# Mutating a minibinder at its interface with THEM4

An arginine on a loop was the most distinctive residue of this site on the acyl-coenzyme A thioesterase THEM4 from Cupriavidus. The 83-residue minibinder surrounded it with aromatic, acidic and even basic side chains. The structures were computational models, and each effect on binding was likewise computed, not measured by experiment.

Target sequence: MSAPMLVLLPATSDTPHGFRRVRSSPGFMTTCGDFYVHESEPILATRITTAHLNAQDIVHGGFLATLADSAYGVILRRTNPDLIPRTAQLSVSYLGAVREGEFVEARVTLHKIGKRLMNGSCDVYVGDRMVLQTTAVFSVVAA

Starting binder sequence: RDYSKPDEKHTIILKNGESKTLDLSEGDYVKLFKKEDGELNTTTHFKGKTETQEAKAKDKKITVFKQGDEVYAKFNGFIFKLN

Co-folded model of the target and the binder:
């Protein structure tokens, strides 16, 4: 069974420069809002809405972790389209609050791509401000 | 959707500064122009509508395919919907 390929939609006037909106597909991520992928850089991004906030009106830490985990998956699939990555470990450090209206960018760096395991880091930013730092290990299987 | 089985598919090599027009069925087409800086301009004419998009293309290999009423280009590890 082949892994479904990620589809990027045409840019519109509302699309941030250099990004393309990801076509929604059924599942958990569709409930999490709209996502953007940078055309050439290893970045997954989203704009924060009220749906992402906790009771203190800052972004729920679980959503930031979800964004980072998804970013790893998108970038791994871009470079390894015949593999299905499964998160084995995700370590998260919460470095700053994120608020409604902010555009959040998760940048992935892949460190090791082996036959069965891959690892990397994903740092999340608002502008130049790092708000979350992660490392992760993924198991991989053929699609 | 299963993008591994397109209705029509064209794979080309496009270097910086080159252009190519790919004829689709029924008089539709995709014009591709890769600028010297690697920016790929696509103009898709499909069922009377014309859409123009630009994206940085690191890859020289570009696959254009049609599935149903949608036209796509594969490069940089992604599928870009052209219309």
């Amino acid at each position: 069974m082949s892994a479904p390929m990620l589809v990027l939609l045409p840019a519109t006037s509302d699309t941030p420069h250099g990004f393309r909106r990801v076509r929604s597909s059924p599942g958990f991520m569709t409930t999490c809002g709209d996502f953007y992928v940078h055309e050439s850089e290893p970045i997954l991004a989203t704009r924060i809405t009220t749906a992402h906030l906790n009771a203190q009106d800052i972004v729920h830490g679980g959503f930031l972790a979800t964004l980072a985990d998804s970013a790893y998956g998108v970038i791994l699939r871009r470079t390894n389209p015949d593999l299905i990555p499964r998160t084995a470990q995700l370590s998260v450090s919460y470095l700053g609050a994120v608020r409604e209206g902010e555009f959040v960018e998760a940048r992935v760096t892949l460190h090791k791509i082996g036959k069965r395991l891959m690892n990397g880091s994903c740092d999340v930013y608002v502008g130049d401000r790092m708000v979350l730092q992660t490392t992760a290990v993924f198991s991989v299987v053929a699609a | 959707r299963d993008y591994s089985k397109p209705d029509e598919k064209h794979t080309i090599i496009l270097k910086n500064g080159e252009s190519k027009t790919l004829d689709l069925s029924e008089g539709d087409y995709v014009k591709l122009f890769k600028k010297e800086d690697g920016e790929l301009n696509t103009t898709t004419h499909f069922k009377g509508k014309t859409e123009t998009q630009e994206a940085k293309a690191k890859d020289k290999k570009i696959t254009v395919f049609k599935q149903g009423d949608e036209v796509y280009a594969k490069f940089n590890g992604f599928i870009f919907k052209l219309n």

That arginine was the target's Arg23. Nearby, the binder strand from Phe78 to Lys81 formed backbone hydrogen bonds with the target's Leu6 and Leu8. Each variant was compared with the parent sequence, meaning the best design up to that point.

## Glutamine in place of Phe78

The binder's Phe78 lay against the target's Leu6, Leu8, Val37, Val74 and Arg78. Glutamine here was strongly disfavored by the calculation and was dropped. No reliable bound arrangement emerged, probably because a polar amide was a poor match for this largely hydrophobic patch.

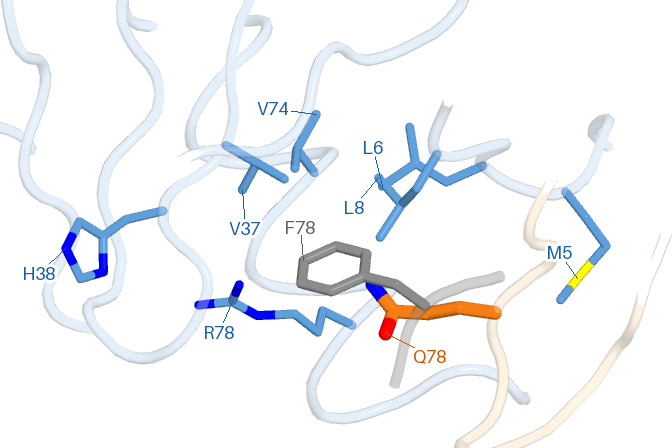
Glutamine (orange) in place of the binder's Phe78 (gray), with target residues including Leu6, Leu8, Val37 and Val74 in blue. Here and below, any dashes link polar atoms that lie close in one sampled model; the text follows the consensus of the predictions, so the two can differ.

## Isoleucine in place of Phe80

On the same face of the binder strand, Phe80 rested on the target's Leu8. The isoleucine variant scored far below the parent sequence, which was retained. The binder could not be placed with confidence. Hydrophobicity alone seemed insufficient here, and the short, branched side chain may have lacked the reach or flat surface of a ring.

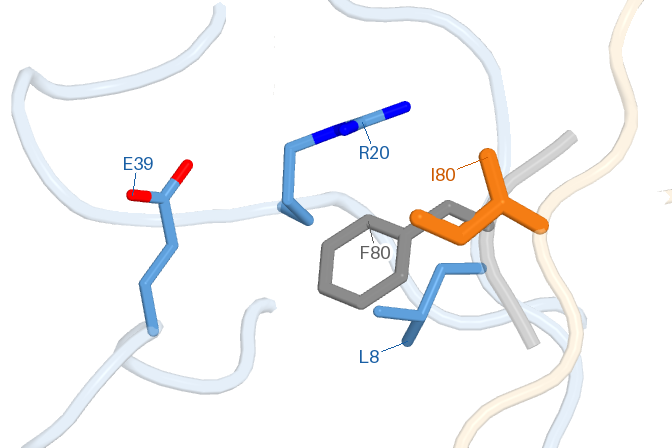
Isoleucine in place of the binder's Phe80, with the target's Leu8, Arg20 and Glu39.

## Aspartate in place of Lys81

The binder's Lys81 hydrogen-bonded through its backbone to the target's Leu8 and lay along Leu9, Pro10 and the similarly charged Arg23. Aspartate was predicted to be deleterious and was not kept. Its model was too uncertain to assign contacts. Any attraction to the arginine was perhaps outweighed by aspartate's small packing surface and low strand propensity.

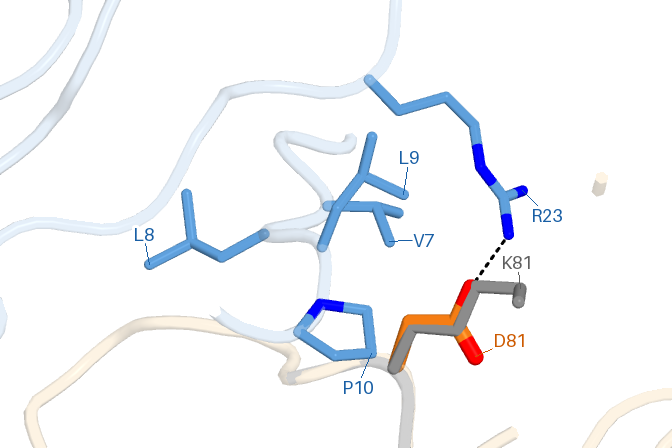
Aspartate in place of the binder's Lys81, with the target's Leu8, Leu9, Pro10 and Arg23.

## Isoleucine in place of Ala55

On another binder strand, Ala55 only grazed the target's Arg20 and Glu39. Isoleucine was computed to be favorable and entered the parent sequence. It touched the same residues just as lightly, so the contacts did not explain the gain. One possibility was that a beta-branched residue stabilized the binder's own strand.

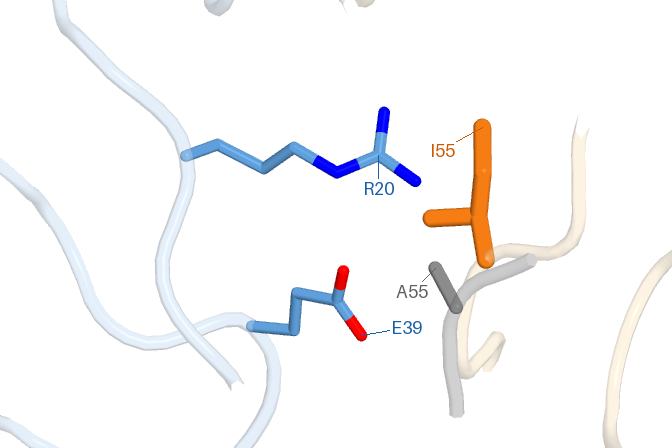
Isoleucine in place of the binder's Ala55, with the target's Arg20 and Glu39.

## Leucine in place of Phe78

Leucine replaced the binder ring that spanned the target's Leu6, Leu8, Val37, Val74 and Arg78. The mutation was predicted to be neutral, and phenylalanine stayed. Leucine contacted the target's Leu8, Glu39 and Arg78, while the binder's Ile79 lost its backbone hydrogen bond to the target's Leu6. A smaller hydrophobic side chain apparently covered enough of the patch.

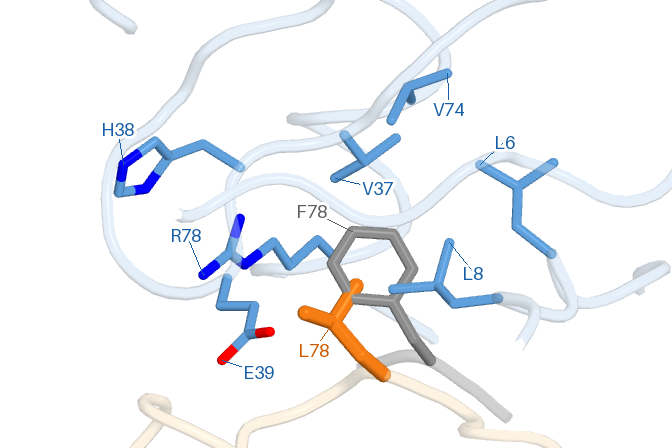
Leucine in place of the binder's Phe78, with target residues including Leu8, Val37, Glu39 and Arg78.

## Tyrosine in place of Gly77

In the binder loop leading into the paired strand, Gly77 brushed the target's Met5, Arg77 and Arg78. Tyrosine was expected to hurt binding and was set aside, although it packed against the target's Arg78 and Pro81. The loop may have needed a backbone conformation that glycine adopts more easily than other residues.

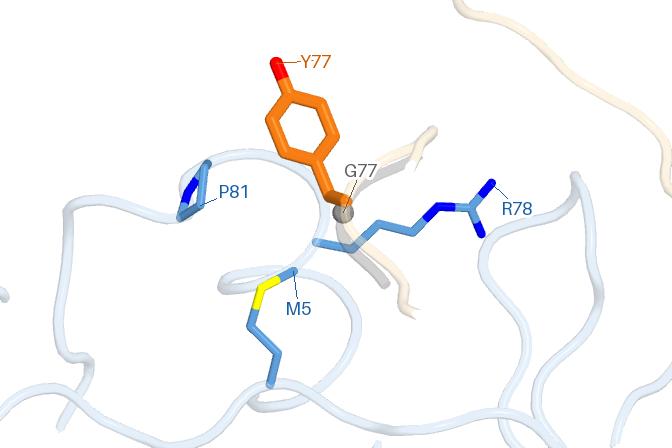
Tyrosine in place of the binder's Gly77, with the target's Met5, Arg78 and Pro81.

## Phenylalanine in place of Ile79 and tryptophan in place of Phe80

The binder's Ile79 touched the target's Met5 and Val7 and made backbone hydrogen bonds to Leu6 and Leu8, while its neighbor Phe80 sat on that same Leu8. With phenylalanine at 79 and tryptophan at 80, the variant scored about level with the parent sequence, and neither mutation was adopted.

The new phenylalanine kept the old contacts and added packing on the target's Leu6, and the tryptophan extended to Arg20 and Glu39. Meanwhile, the binder's Lys74 came away from the target's Met5. There seemed to be room for larger rings, though a gain at one position could have masked a loss at the other.

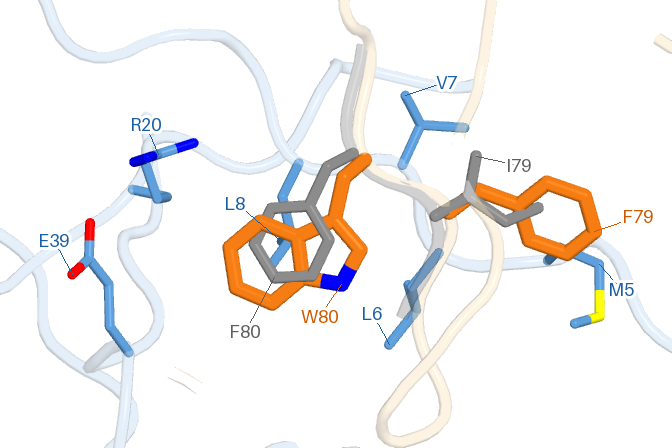
Phenylalanine and tryptophan in place of the binder's Ile79 and Phe80, with the target's Met5 through Leu8, Arg20 and Glu39.

## Glutamine in place of Lys81

Glutamine removed the positive charge that the binder's Lys81 held near the target's Arg23. The calculation showed no clear preference, so lysine remained. Glutamine preserved the backbone bond to the target's Leu8 and the packing on Leu9 and Pro10, and it hydrogen-bonded to Arg23. However, the binder's Glu70 lost its salt bridge to that arginine, so one polar interaction may simply have replaced another.

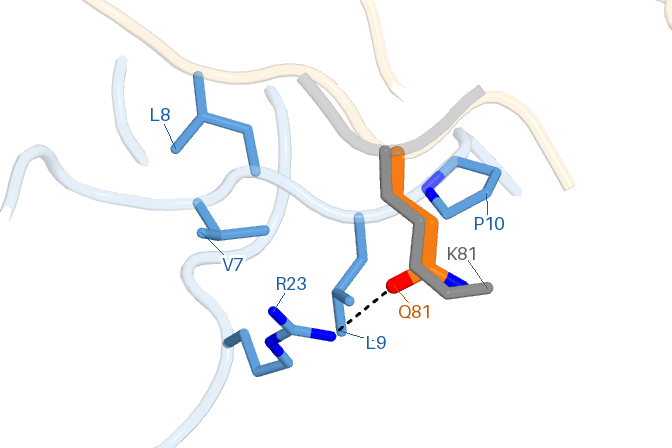
Glutamine in place of the binder's Lys81, with the target's Leu8, Leu9, Pro10 and Arg23.

## Glutamate in place of Phe78 and leucine in place of Lys81

This variant put glutamate where the binder's Phe78 met the hydrophobic patch, and leucine where its Lys81 met the target's Leu9, Pro10 and Arg23. The pair was computed to be unfavorable and was discarded.

Leucine retained the contacts with the target's Leu8, Leu9 and Pro10, but glutamate touched only Leu8. Backbone hydrogen bonds from the binder's Glu54 and Ile79 to the target's Arg20 and Leu6, respectively, disappeared, and the target's Met5 exchanged the binder's Lys74 for Tyr3. A charge on the hydrophobic patch was the likelier cause, although this variant could not separate the mutations.

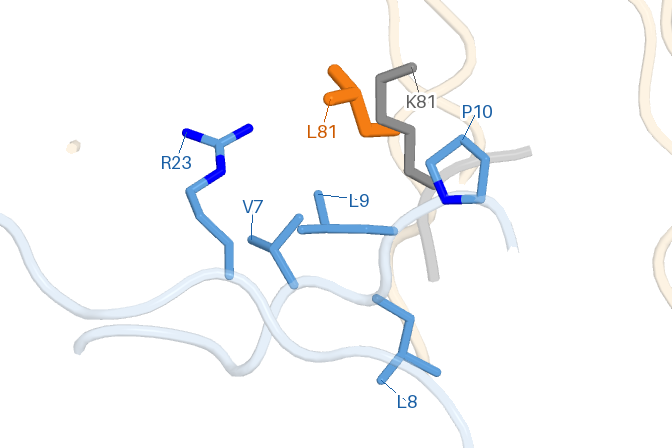
Leucine in place of the binder's Lys81, with the target's Val7 through Pro10 and Arg23.

## Tyrosine in place of Phe80

Tyrosine added a hydroxyl to the binder's Phe80, whose ring leaned on the target's Leu8. This mutation was favored by the calculation and was carried forward. The side chain now reached the target's Arg20 as well as Leu8. A ring with a polar tip plausibly suited this boundary between nonpolar and charged surface.

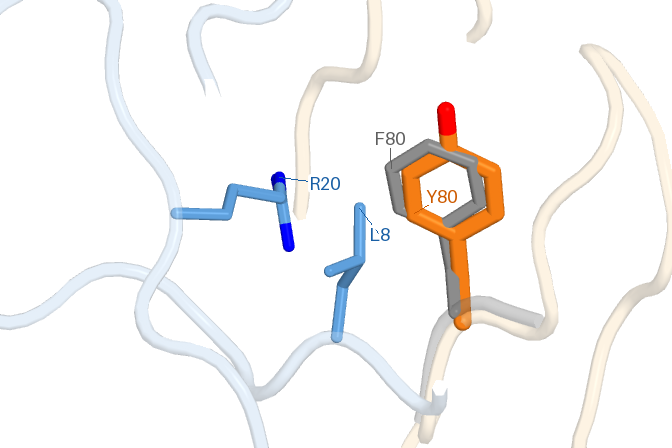
Tyrosine in place of the binder's Phe80, with the target's Leu8 and Arg20.

## Tryptophan in place of Gln53 and phenylalanine in place of Tyr80

In the new parent sequence, the binder's Gln53 touched the target's Pro10 and hydrogen-bonded to Arg20, while the binder's Tyr80 lay against the target's Leu8 and Arg20. Tryptophan at 53 together with a return to phenylalanine at 80 was predicted to be strongly deleterious, and neither was kept.

Tryptophan covered the target's Leu9, Pro10 and Arg20 without the hydrogen bond, and phenylalanine reached only Leu8. The binder's Ile55 gained contact with the target's Glu39. Undoing the tyrosine probably accounted for part of the loss, and the missing hydrogen bond may have added to it.

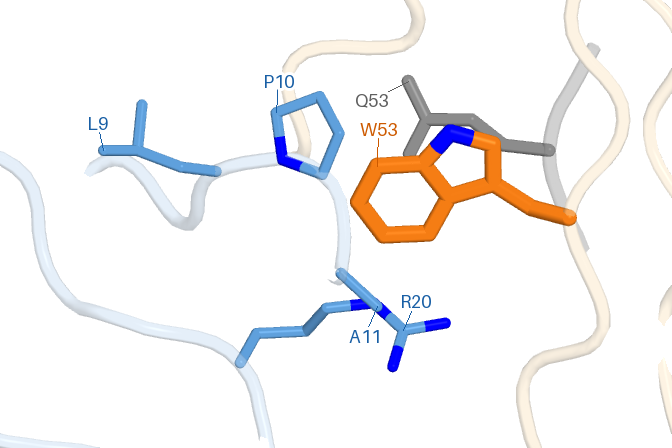
Tryptophan in place of the binder's Gln53, with the target's Leu9, Pro10, Ala11 and Arg20.

## Glutamate in place of Tyr72

From its strand, the binder's Tyr72 hydrogen-bonded to the target's Arg23. Glutamate scored far below the parent sequence and went no further. It did form a salt bridge with the arginine, but the binder's Tyr3 lost its packing on the target's Val7. The ring at 72 may have supported local packing that an exposed charge pair could not replace.

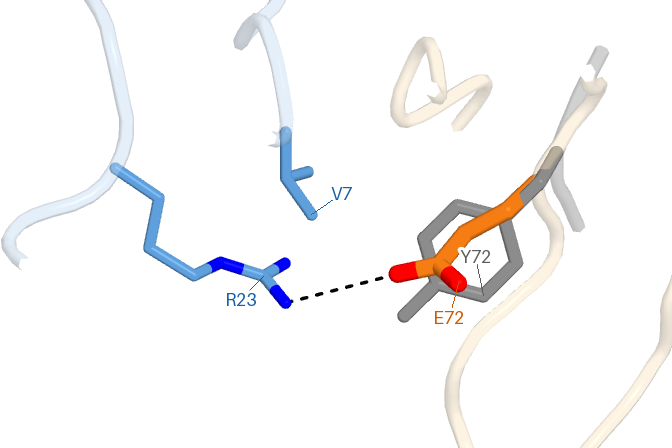
Glutamate in place of the binder's Tyr72, with the target's Val7 and Arg23.

## Arginine in place of Phe78

Arginine replaced the binder's Phe78 among the target's Leu6, Leu8, Val37, Val74 and Arg78. It was expected to hurt binding severely, so the parent sequence stood. The calculation gave no trustworthy complex. Presumably a charged group fitted the hydrophobic patch poorly, especially beside the target's own arginine.

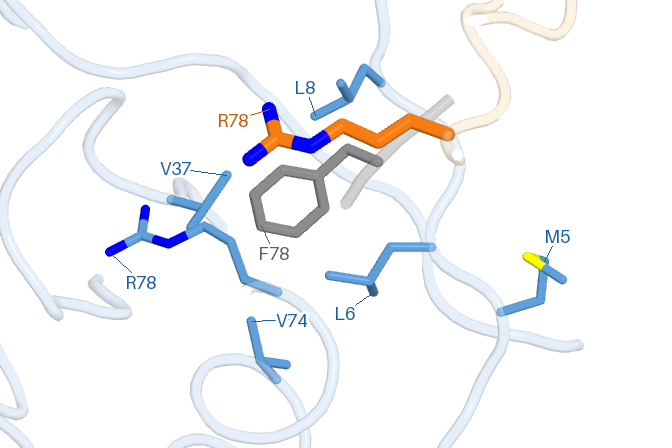
Arginine in place of the binder's Phe78, with target residues including Leu6, Leu8, Val74 and Arg78.

## Alanine in place of Gly77

Alanine added just a methyl group to the binder's Gly77, which skimmed the target's Met5, Arg77 and Arg78. The variant was disfavored by the calculation, and glycine stayed. Alanine made contact with the target's Pro81. Since small and large side chains both carried a predicted cost, backbone geometry looked a better explanation than bulk.

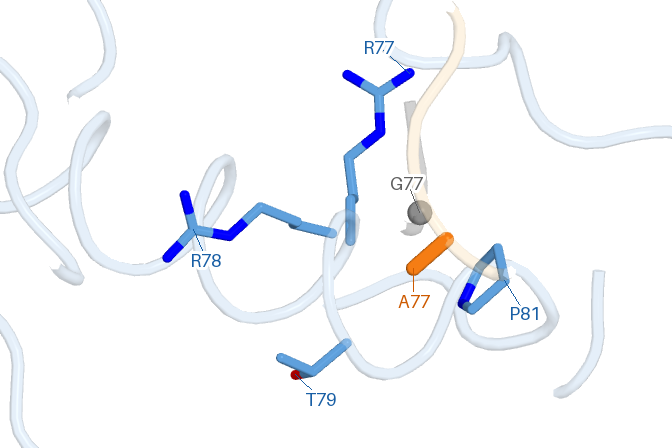
Alanine in place of the binder's Gly77, with the target's Arg77, Arg78, Thr79 and Pro81.

## Proline in place of Lys56 and phenylalanine in place of Tyr72

The binder's Lys56 lay against the target's Glu39 and made a backbone hydrogen bond to it, while the binder's Tyr72 hydrogen-bonded to the target's Arg23. Together, proline at 56 and phenylalanine at 72 were predicted to be beneficial, and both joined the parent sequence.

Both hydrogen bonds were gone, but proline still touched the target's Glu39 and phenylalanine settled on Val7. Proline may have stiffened the backbone, or the ring may have found better hydrophobic packing. Neither mutation was tried alone, so the credit could not be divided.

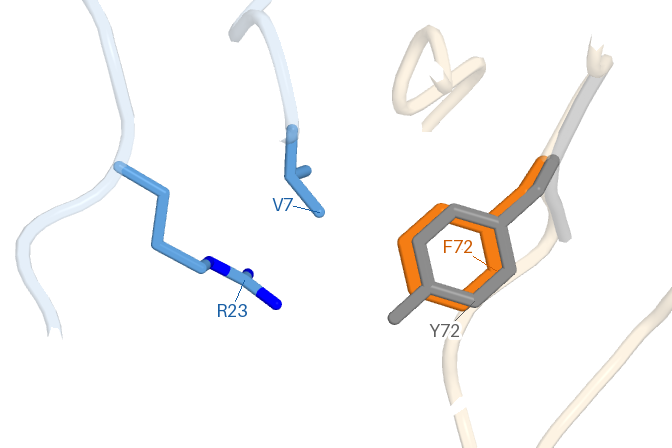
Phenylalanine in place of the binder's Tyr72, with the target's Val7 and Arg23.

## Serine in place of Asn76

In this parent sequence, the binder's loop residue Asn76 made only glancing contact with the target's Arg78. Serine was computed to be highly unfavorable and was rejected. It lightly touched the target's Met5 and Pro81, while the binder's Ile55 and Lys81 lost their packing on the target's Arg20 and Arg23, respectively. Asparagine followed by glycine is common in tight turns, and these distant losses suggested that the loop helped position the wider interface.

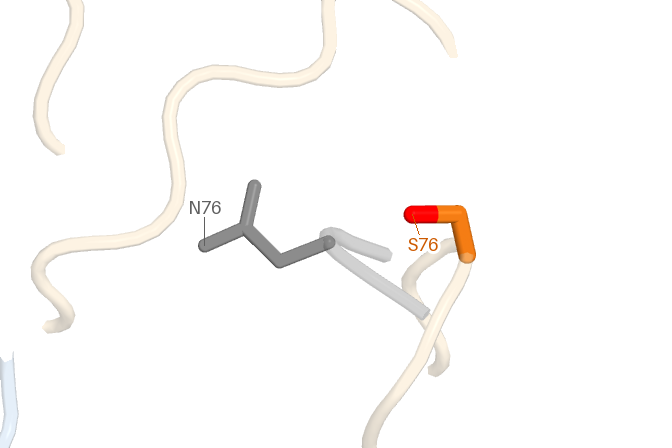
Serine in place of the binder's Asn76, with the old binder overlaid on the new pose and no target residue near enough to draw.

## Leucine in place of Lys81

Leucine alone now replaced the binder's Lys81, which lay along the target's Leu9, Pro10 and Arg23. It was predicted to be neutral, and lysine was retained. Leucine gave up the arginine contact but kept the other packing and the backbone bond to the target's Leu8. The positive charge therefore seemed dispensable, which also pointed to glutamate at 78 as the liability in the earlier pair, although the parent sequence had since changed.

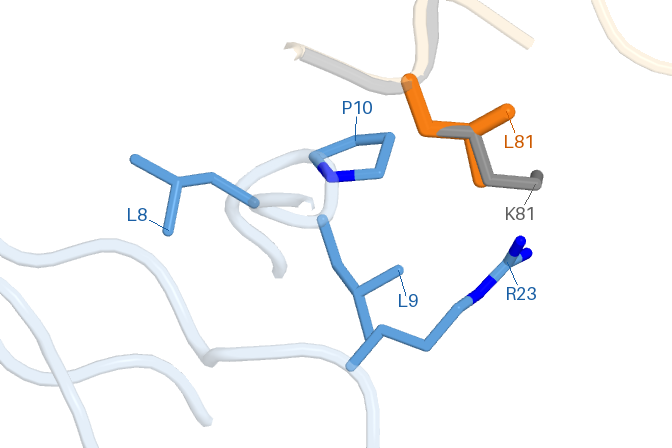
Leucine in place of the binder's Lys81, with the target's Leu8, Leu9, Pro10 and Arg23.

## The final design and what the predictions favored

The best design carried isoleucine in place of Ala55, proline in place of Lys56, phenylalanine in place of Tyr72 and tyrosine in place of Phe80. It scored far above the start, and its interface was modelled with confidence.

Final binder sequence: RDYSKPDEKHTIILKNGESKTLDLSEGDYVKLFKKEDGELNTTTHFKGKTETQEIPAKDKKITVFKQGDEVFAKFNGFIYKLN

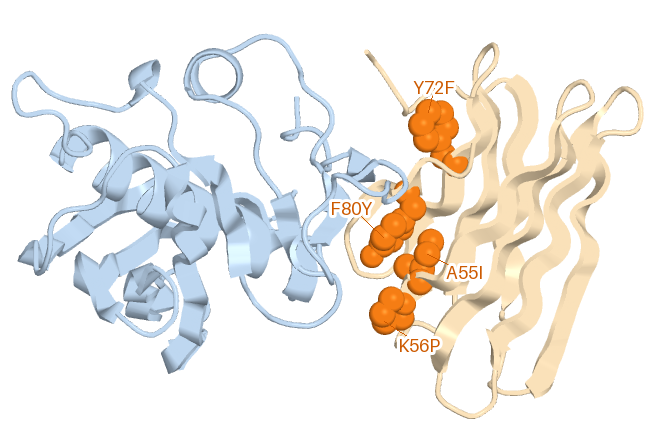
The final complex, with the target in pale blue, the binder in pale orange and side chains that differ from the start as orange spheres.

The predictions favored a binder strand paired, through the backbone of residues 79 and 81, with the target's Leu6 and Leu8. Binder position 78 needed a hydrophobic side chain, either phenylalanine or leucine, for the patch around the target's Leu8. Position 80 did best with tyrosine, which reached both that leucine and the target's Arg20. Position 81 accepted lysine, glutamine or leucine, all long enough to lie along the target's Leu9 and Pro10.

Elsewhere on the binder, the calculation preferred isoleucine at 55, proline at 56 combined with phenylalanine at 72, and an unchanged loop at Asn76 and Gly77. It argued against polar or charged residues at 78, isoleucine at 80, aspartate at 81, and tryptophan at 53 combined with phenylalanine at 80. It also disfavored giving up the ring at 72 for a salt bridge to the target's Arg23.